The target is a DUF2087 domain-containing protein from Micrococcales, possibly shown here as a single domain of a longer chain.

Target sequence: MSSSAPSEPADWRPLVAALANADTRRVFAEVELGRPLDEVGAGLSPSRRQRALDAATRAGLITIEEGTASIAVDRFTRALRNAPARPPRTGVDRFLDAEGRIDRYPSSAADRAELFRHIAGTVLAPGEVVDEARLGERLQRFGDDTAALRRHLVDSGLVGRTASGSSYSRTDAE

Starting binder: PTIDEILENEELRERVVDVFNQMLYEGKYAEPMGISQEDFFRMLEIFNRYMNTDDPEEKIRLLREAMEELKEVAGIPISALI

Folding the sequences together gives this model.
């Protein structure tokens, strides 16, 4: 269970989740247009109105102070500022975090091949033969599950191993 | 209490609604519970339909659906959160 401290980054997801609800979106729009609070959501049943106002307030879309509703403008700026910054990226950098570890596996076969070629070339020189422990040690820079990474490299045809899996080397063609 | 017992008790239903509001619109619970983004959006879709109906039978049906989905994806009964 996490009860985030008040200083938890202002996450964008609650804002979008609330705006995905038509009643809440209507409330947000009417507050932006300057309608008095008692008129906001007037076309909704009282129950739906109350639920929409509550959702909008909880998500940080609006604030209500002394009977006046207003848009929580700084909430949107904080969400943008706190969203993970992703510099423009090309090649395999798209799939690595700032520390060079795999952030997520690519969904396309072409992108996966590109990533795994990069990894194979990083951890094994042409003609080099290493045992499983050594290869695992080198793969750790890319993630904690080195056995899965090794398996991907073998399955991709980029790294070859003996029948028992005792030694590994680059498969030159790729 | 079981999902059926919760649905028969107005006070418990209100507590469940509060949990979903906190989870979906305040960003609570989802990360500690390991709920995937896809599962989060599925629950959000169900709960948004709950939010937008005045039909008493539909509200019960949707709240049940939301609770059953939470149990499936998190492995924690809703009673632990209310």
């Amino acid at each position: 269970m996490s009860s985030s401290a008040p200083s938890e980054p202002a996450d964008w997801r609650p804002l979008v989740a609330a705006l995905a609800n038509a009643d809440t979106r209507r409330v947000f729009a009417e507050v932006e247009l300057g309608r008095p609070l008692d008129e906001v959501g007037a076309g909704l049943s009282p129950s739906r109105r109350q639920r929409a106002l509550d959702a909008a307030t909880r998500a940080g879309l609006i604030t209500i102070e002394e009977g006046t509703a207003s848009i929580a403008v700084d909430r949107f700026t904080r969400a943008l500022r706190n969203a993970p910054a992703r510099p423009p990226r090309t090649g395999v950098d798209r799939f690595l975090d700032a520390e060079g570890r795999i952030d997520r596996y690519p969904s396309s076969a072409a992108d996966r091949a590109e990533l795994f070629r990069h990894i194979a070339g990083t951890v094994l020189a042409p003609g080099e033969v290493v045992d499983e422990a050594r290869l695992g040690e080198r793969l750790q820079r890319f993630g904690d599950d080195t056995a899965a990474l090794r398996r991907h490299l073998v399955d991709s045809g980029l790294v070859g191993r003996t029948a028992s899996g005792s030694s590994y080397s680059r498969t030159d063609a790729e | 209490p079981t999902i059926d017992e919760i649905l028969e008790n107005e006070e418990l239903r209100e507590r469940v609604v509060d949990v979903f509001n906190q989870m979906l619109y305040e960003g609570k619970y989802a990360e500690p519970m390991g709920i995937s983004q896809e599962d989060f959006f599925r629950m959000l879709e169900i709960f948004n339909r709950y939010m937008n109906t005045d039909d008493p039978e539909e509200k019960i049906r949707l709240l049940r659906e939301a609770m059953e989905e939470l149990k499936e994806v998190a492995g924690i009964p809703i009673s632990a959160l209310i």

Both the structures and the outcomes below are computer predictions, judged at the modelled interface; none of them has been measured.

## Step 1: Asp54→Glu

The starting design is the first parent, the design each edit is compared with. What happens if the binder's Asp54, in the loop after its third helix, becomes Glu, with the same charge on a longer side chain? The edit is predicted to weaken binding, so the parent stays as it is. Asp54 hydrogen-bonds to the target's Ser45, packs against Arg48 and forms a salt bridge with Arg51. With Glu, the model no longer places the binder reliably. The extra length may fit this cluster less well, since the charge itself is unchanged.

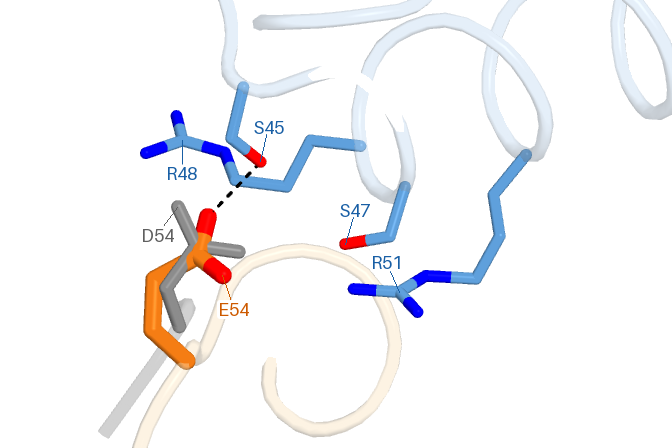
Binder edit Asp54→Glu, with the old side chain in gray, the new one in orange and the target's Ser45, Ser47, Arg48 and Arg51 in blue. Each close-up shows one of several predicted models, with close polar atoms joined by dashes; the text goes by what most predictions agree on, which may be fewer bonds.

## Step 2: four edits together

Can several side chains be reshaped at once? Leu24→Val and Glu26→Asp fall in helix 2, Tyr29→Met in the loop after it, and Leu44→Phe in helix 3. The set comes out behind in the prediction, and none of it is kept. In the parent, Glu26 packs on Arg58 and pairs with its charge, Leu44 packs on Ala17, Leu24 only grazes Pro14 and Ala17, and Tyr29 has no steady partner. The new complex has no dependable arrangement, and nothing here shows which edit is responsible.

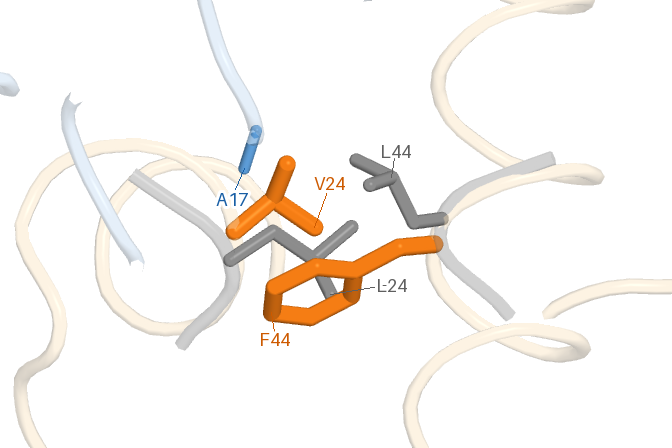
Binder edits Leu44→Phe and Leu24→Val, laid onto the earlier pose beside the target's Ala17.

## Step 3: Asn52→Asp

Does it matter if Asn52, in helix 3, trades its neutral amide for an acid of similar size? It does: the edit is predicted to impair binding, and the parent keeps Asn52. That residue hydrogen-bonds to the target's Asn21, a contact that cannot be confirmed once the predicted placement becomes uncertain. The added negative charge may suit this setting less well, but the lost pose leaves the cause open.

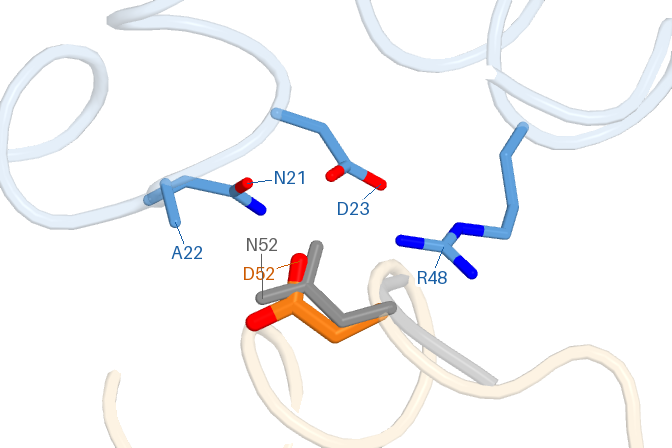
Binder edit Asn52→Asp, laid onto the earlier pose near the target's Asn21, Ala22, Asp23 and Arg48.

## Step 4: Met51→His

What if Met51, one position earlier in helix 3, becomes the more polar, ringed His? Binding is predicted to weaken, and Met51 stays. Its side chain packs on the target's Arg51, while its backbone hydrogen-bonds to the same residue. The His version gives no trustworthy pose in which to look for either contact. One plausible reason is that His lacks the long, flexible chain that Met lays against Arg51.

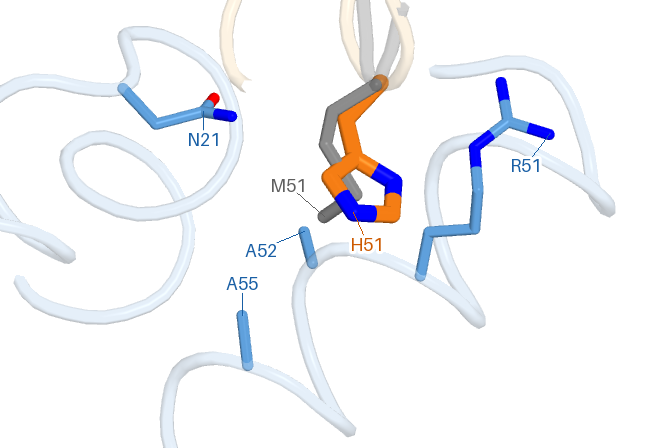
Binder edit Met51→His, laid onto the earlier pose near the target's Asn21, Arg51, Ala52 and Ala55.

## Step 5: Glu26→Trp

Could a large aromatic side chain replace the acid at Glu26 in helix 2? The swap is predicted to be damaging, so Glu26 remains. In the parent it both packs on the target's Arg58 and forms a salt bridge with it. Trp is bulky and uncharged, so it cannot make that salt bridge, which probably contributes to the loss. The model finds no settled position for the edited binder.

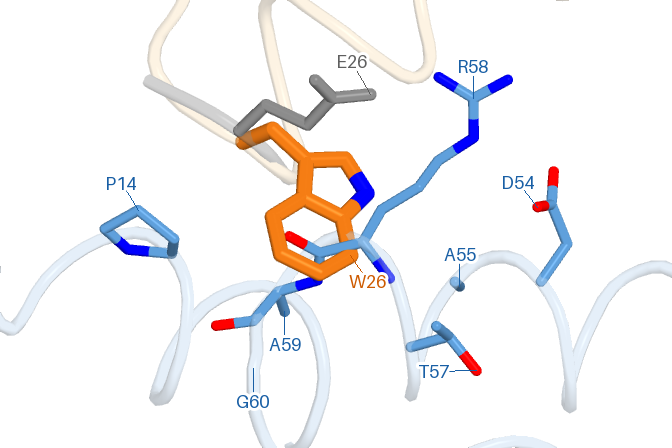
Binder edit Glu26→Trp, laid onto the earlier pose near the target's Pro14, Asp54, Ala55, Thr57, Arg58, Ala59 and Gly60.

## Step 6: Tyr29→Phe

Tyr29 sits in the loop after helix 2 and has no steady contact with the target. Is its hydroxyl group therefore dispensable? The prediction says no: Phe comes out behind, and Tyr29 is retained. The edited complex is not placed with confidence, and the contacts do not explain why. A residue without a clear partner is not necessarily free to change.

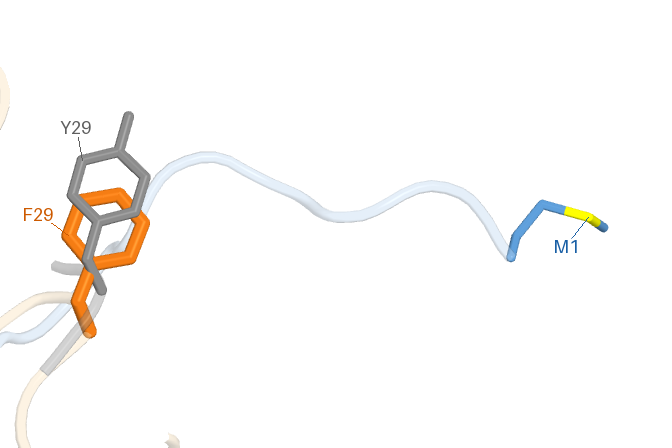
Binder edit Tyr29→Phe, with the target's Met1 drawn nearby.

## Step 7: four edits together

What follows from changing Tyr25→Ile in helix 2, Gly27→Trp and Pro32→Asn in the loop beyond it, and Asn52→Glu in helix 3? Together they are predicted to weaken binding, and all four are dropped. Tyr25 packs on the target's Ala17, Ala18 and Ala55, and Asn52 hydrogen-bonds to Asn21. Gly27 makes only marginal contact with Pro14, and Pro32 makes none that lasts. The new pose is unreliable, and the blame cannot be divided among the edits.

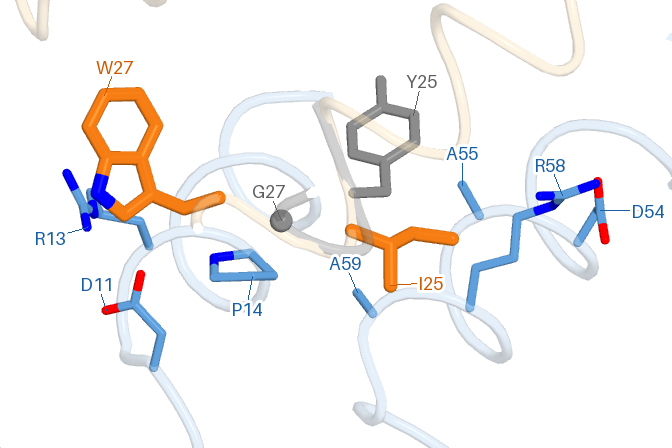
Binder edits Tyr25→Ile and Gly27→Trp, laid onto the earlier pose near the target's Asp11, Arg13, Pro14, Asp54, Ala55, Arg58 and Ala59.

## Step 8: four edits together

How does the interface respond to Leu24→Ile in helix 2 combined with Leu44→Glu, Asn48→Ser and Tyr50→Leu in helix 3? The combination is predicted to impair binding and is not carried forward. Before the change, Leu44 packs on the target's Ala17, and Asn48 packs on and hydrogen-bonds to Asn21. Leu24 and Tyr50 contribute only light touches. Placing a charge beside Ala17 looks unfavorable on general grounds, but with no firm pose and four edits at once, that stays a suspicion.

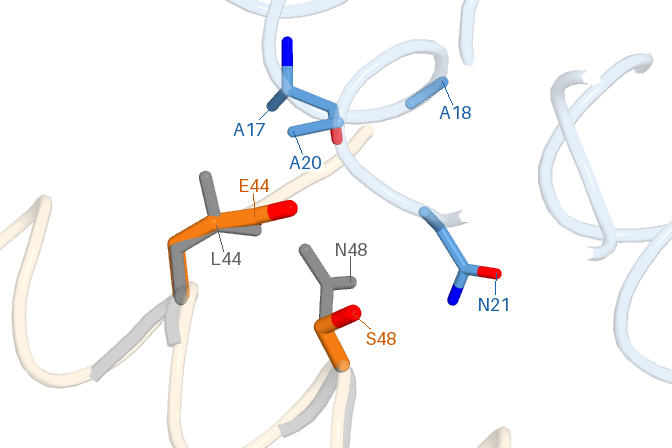
Binder edits Leu44→Glu and Asn48→Ser, laid onto the earlier pose near the target's Ala17, Ala18, Ala20 and Asn21.

## Step 9: Asn52→Leu

Would a greasy side chain do better than a polar one at position 52 in helix 3? Leu is predicted to weaken binding, so Asn52 stays in the parent. Asn52 hydrogen-bonds to the target's Asn21, and a Leu side chain cannot form hydrogen bonds. Losing that polar match is a likely part of the problem, although the edited complex has no well-defined placement to check.

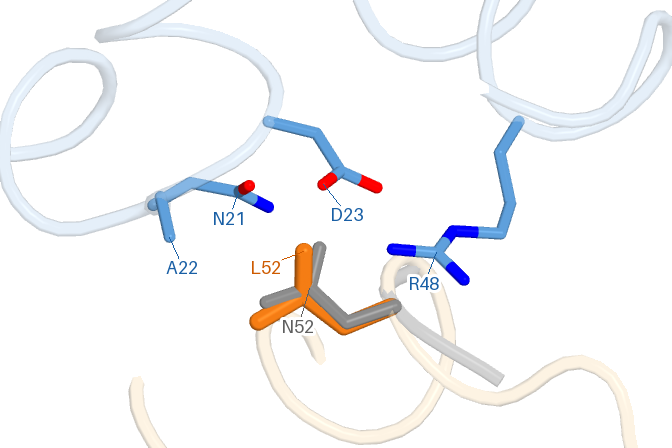
Binder edit Asn52→Leu, laid onto the earlier pose near the target's Asn21, Ala22, Asp23 and Arg48.

## Step 10: Tyr25→Arg

Can Tyr25, in the middle of the helix 2 contact, give way to a long, positively charged residue? The prediction puts Arg behind, and Tyr25 is kept. The Tyr ring packs on the target's Ala17, Ala18 and Ala55, a small nonpolar patch. Arg offers a charge where those alanines offer no partner for it, which may be why the model loses a convincing pose.

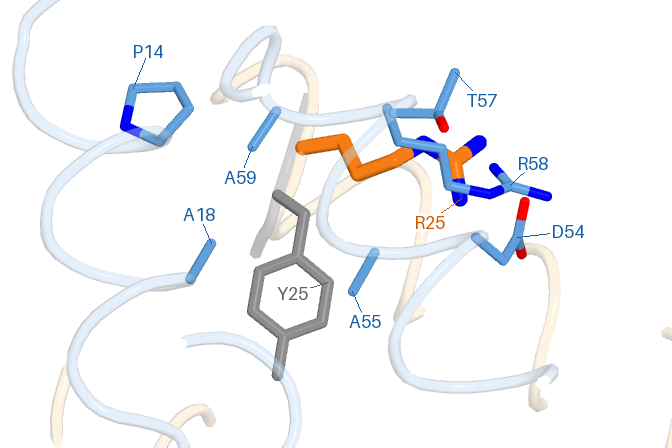
Binder edit Tyr25→Arg, laid onto the earlier pose near the target's Pro14, Ala18, Asp54, Ala55, Thr57, Arg58 and Ala59.

## Step 11: Gln37→Asp

Gln37, in helix 3, has no steady contact with the target. What does an acid do there? It is predicted to strengthen binding, and the design carrying Asp37 becomes the new parent. Asp37 now forms a salt bridge with the target's Arg13. The likely reason is simple: a negative charge gives this arginine a partner that neutral Gln was not providing.

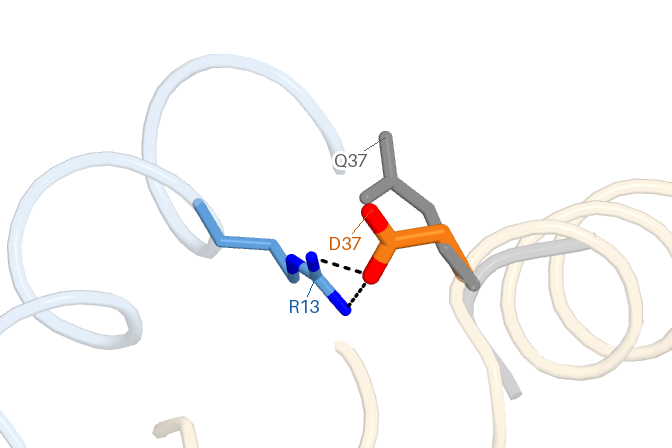
Binder edit Gln37→Asp, shown with the target's Arg13.

## Step 12: Met51→Ile

With Asp37 in place, is Ile, nonpolar like Met but branched and shorter, acceptable at position 51? It is predicted to be severely damaging, and Met51 remains. The parent's Met51 packs on the target's Arg51 and hydrogen-bonds to it through its backbone. Neither contact can be read with confidence after the edit. Ile keeps the nonpolar character but not Met's length and flexibility, so shape may matter here.

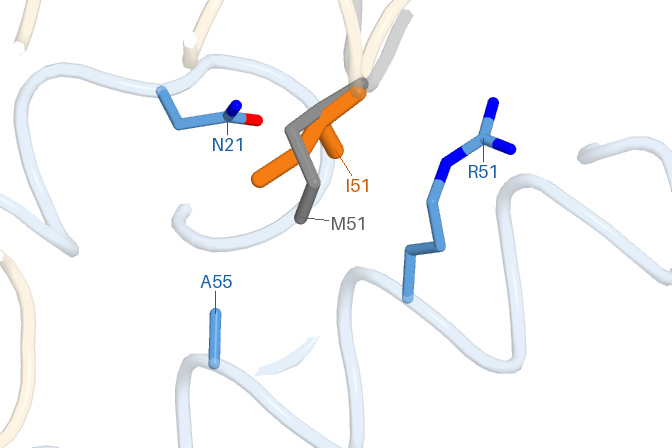
Binder edit Met51→Ile in the design carrying Asp37, near the target's Asn21, Arg51 and Ala55.

## Step 13: Asn48→Tyr

Is there room for a large ring at Asn48 in helix 3? The edit falls far behind in the prediction, and Asn48 is retained. In the parent, this compact polar residue packs on and hydrogen-bonds to the target's Asn21. Tyr is much larger and may crowd the contact. The predicted binder no longer holds a definite position.

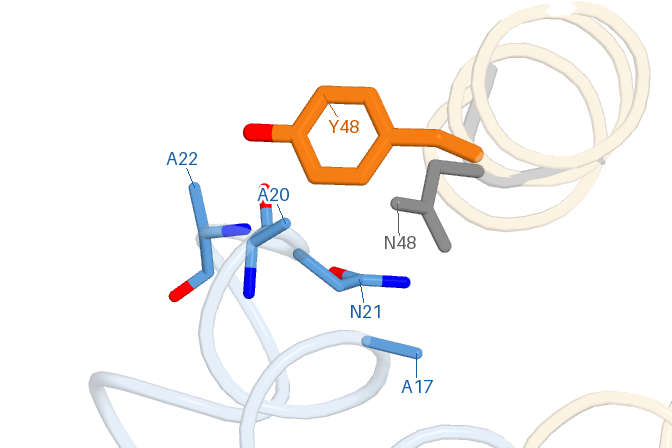
Binder edit Asn48→Tyr, laid onto the earlier pose near the target's Ala17, Ala20, Asn21 and Ala22.

## Step 14: Leu24→Phe

Leu24, in helix 2, only brushes the target's Pro14 and Ala17. Does a larger, aromatic side chain help? Phe is predicted to be advantageous, so Phe24 joins Asp37 in the parent. Its own contacts remain slight, now grazing Arg13 as well. The clearer gain is next door, where Tyr25 packs on Ala59 and forms a backbone-to-backbone hydrogen bond with it. Phe24 may help indirectly, by favoring a slightly different fit of the helix.

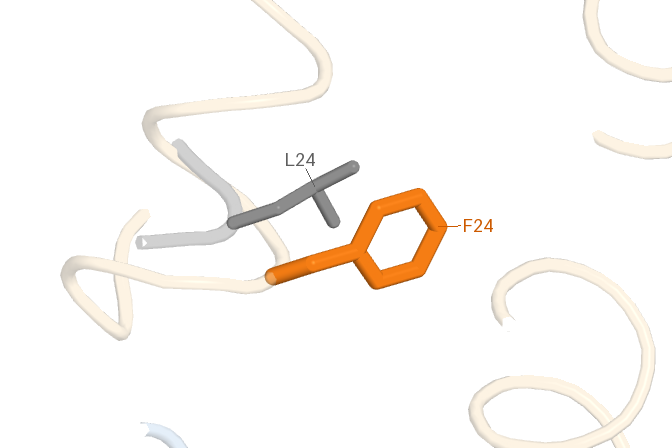
Binder edit Leu24→Phe, with no target residue close enough to be drawn.

## Step 15: four edits together

What if Tyr25→Val in helix 2 is joined by Leu44→Tyr, Tyr50→Ala and Asn52→Lys in helix 3? The set is predicted to impair binding badly, and the parent is unchanged. It alters Tyr25's packing on the target's Ala17, Ala18, Ala55 and Ala59, Leu44's packing on Ala17, and Asn52's hydrogen bond to Asn21. Tyr50 had only a faint contact with Arg51. The resulting pose cannot be trusted, and the separate effects cannot be untangled.

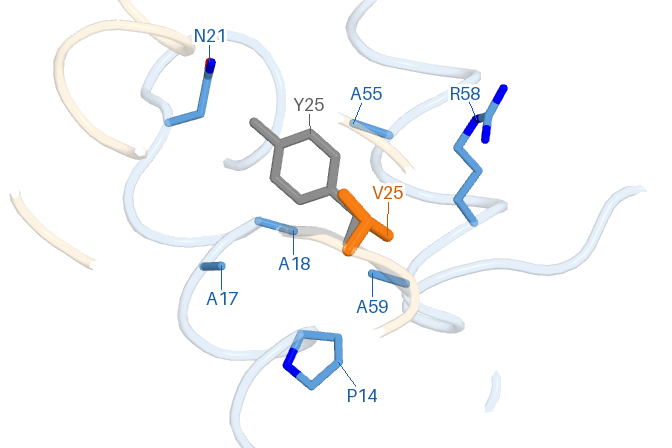
Binder edit Tyr25→Val, laid onto the earlier pose near the target's Pro14, Ala17, Ala18, Asn21, Ala55, Arg58 and Ala59.

## Step 16: Met51→Ile

Does Ile at position 51 fare differently now that the parent also has Phe24? It is still predicted to weaken binding, though the drop is less severe than before, and Met51 stays. This time the contacts are readable. Ile51 packs on the target's Arg51 but loses the backbone hydrogen bond. Thr53 loses its backbone hydrogen bond to Arg51 too, and Asp54 loses its salt bridge there. Glu14 gains a salt bridge with Arg51, which apparently does not make up for the rest.

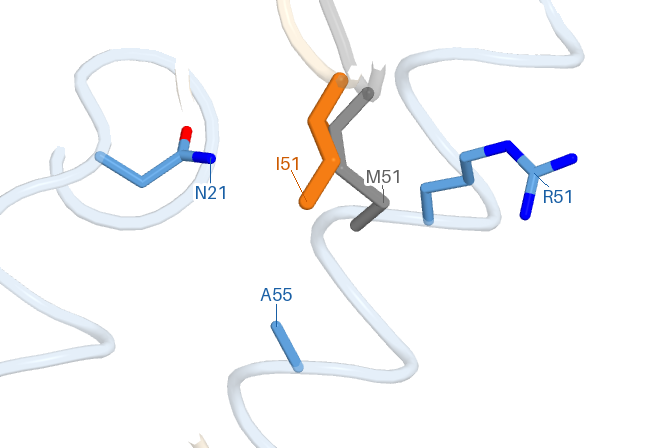
Binder edit Met51→Ile in the design carrying Asp37 and Phe24, near the target's Asn21, Arg51 and Ala55.

## Step 17: Gln22→Asp

Gln22, in helix 2, lightly touches the target's Arg58. Would an acid there improve matters? Asp22 comes out behind in the prediction and is not kept, even though it does form a salt bridge with Arg58. The parent already has Asp18 and Glu26 paired with that arginine, so a third acid may add little while crowding negative charges together.

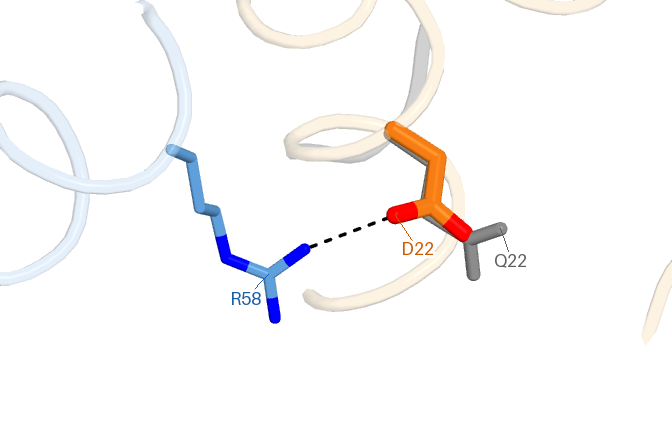
Binder edit Gln22→Asp, shown with the target's Arg58.

## Step 18: four edits together

What happens when Asn21→Ser in helix 2, Ala30→Val in the following loop, Asn52→Asp in helix 3 and Lys59→Glu in helix 4 arrive together? They are predicted to strengthen binding by a large margin, and all four enter the parent. Glu59 replaces a positive charge near the target's Arg51 with a salt bridge to it, a plausible contributor. Ser21 still packs on Arg58, and Val30 has no steady contact. Asp52 keeps the hydrogen bond to Asn21, despite sitting near the like-charged Asp23.

Other contacts shift too. Asn48's side chain now hydrogen-bonds to the backbone of Ala20 instead of contacting Asn21. Tyr50 packs on Arg51 and hydrogen-bonds to it through its backbone, while Tyr25 gives up its backbone bond with Ala59. No single edit can claim the gain.

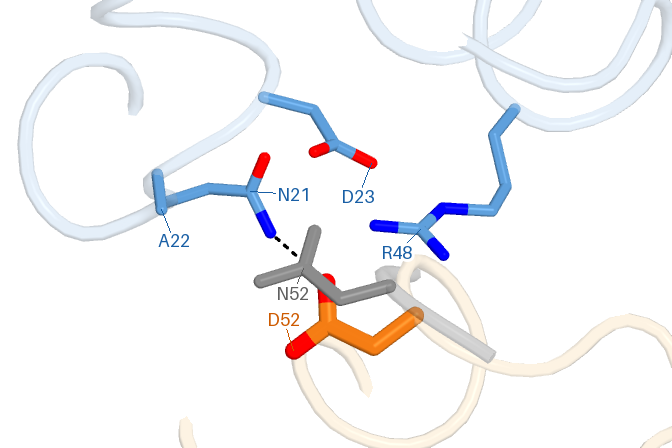
Binder edit Asn52→Asp, near the target's Asn21, Ala22, Asp23 and Arg48.

This last parent is the best design overall, predicted to bind far more strongly than the starting one. It carries Ser21, Phe24, Val30, Asp37, Asp52 and Glu59.

Final binder: PTIDEILENEELRERVVDVFSQMFYEGKYVEPMGISDEDFFRMLEIFNRYMDTDDPEEEIRLLREAMEELKEVAGIPISALI

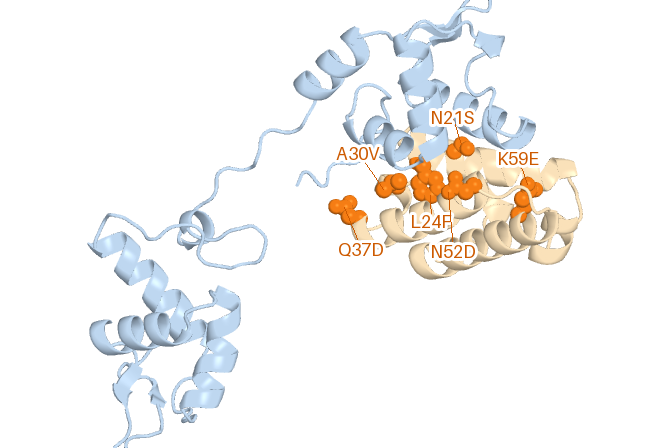
The whole final complex, with the target in pale blue, the binder in pale orange and the side chains that differ from the start as orange spheres.

## What this target wants from a binder

The predictions favor acids matched to the target's arginines: Asp18 and Glu26 for Arg58, Asp37 for Arg13 and, less certainly because it arrived in a group, Glu59 for Arg51. More acid is not always better, as Asp22 shows. Nor is charge alone enough at position 54, where Asp is favored over Glu.

Against the alanine patch, they favor an aromatic Tyr25. Arg does worse there, and Ile and Val appear only in losing groups. Phe24 helps beside it. Leu44 is best left alone, though its replacements were tested only in company.

Along helix 3, Met51 is favored over His and Ile, and compact, polar Asn48 over bulky Tyr. Position 52 favors a polar side chain that can reach Asn21. Leu does worse, and Asp loses alone in the starting design yet belongs to the winning final group, so its value seems to depend on its surroundings.

Avoid positive charge near Arg51, bulk at position 48, and the assumption that a residue without visible contacts, such as Tyr29, can be changed freely.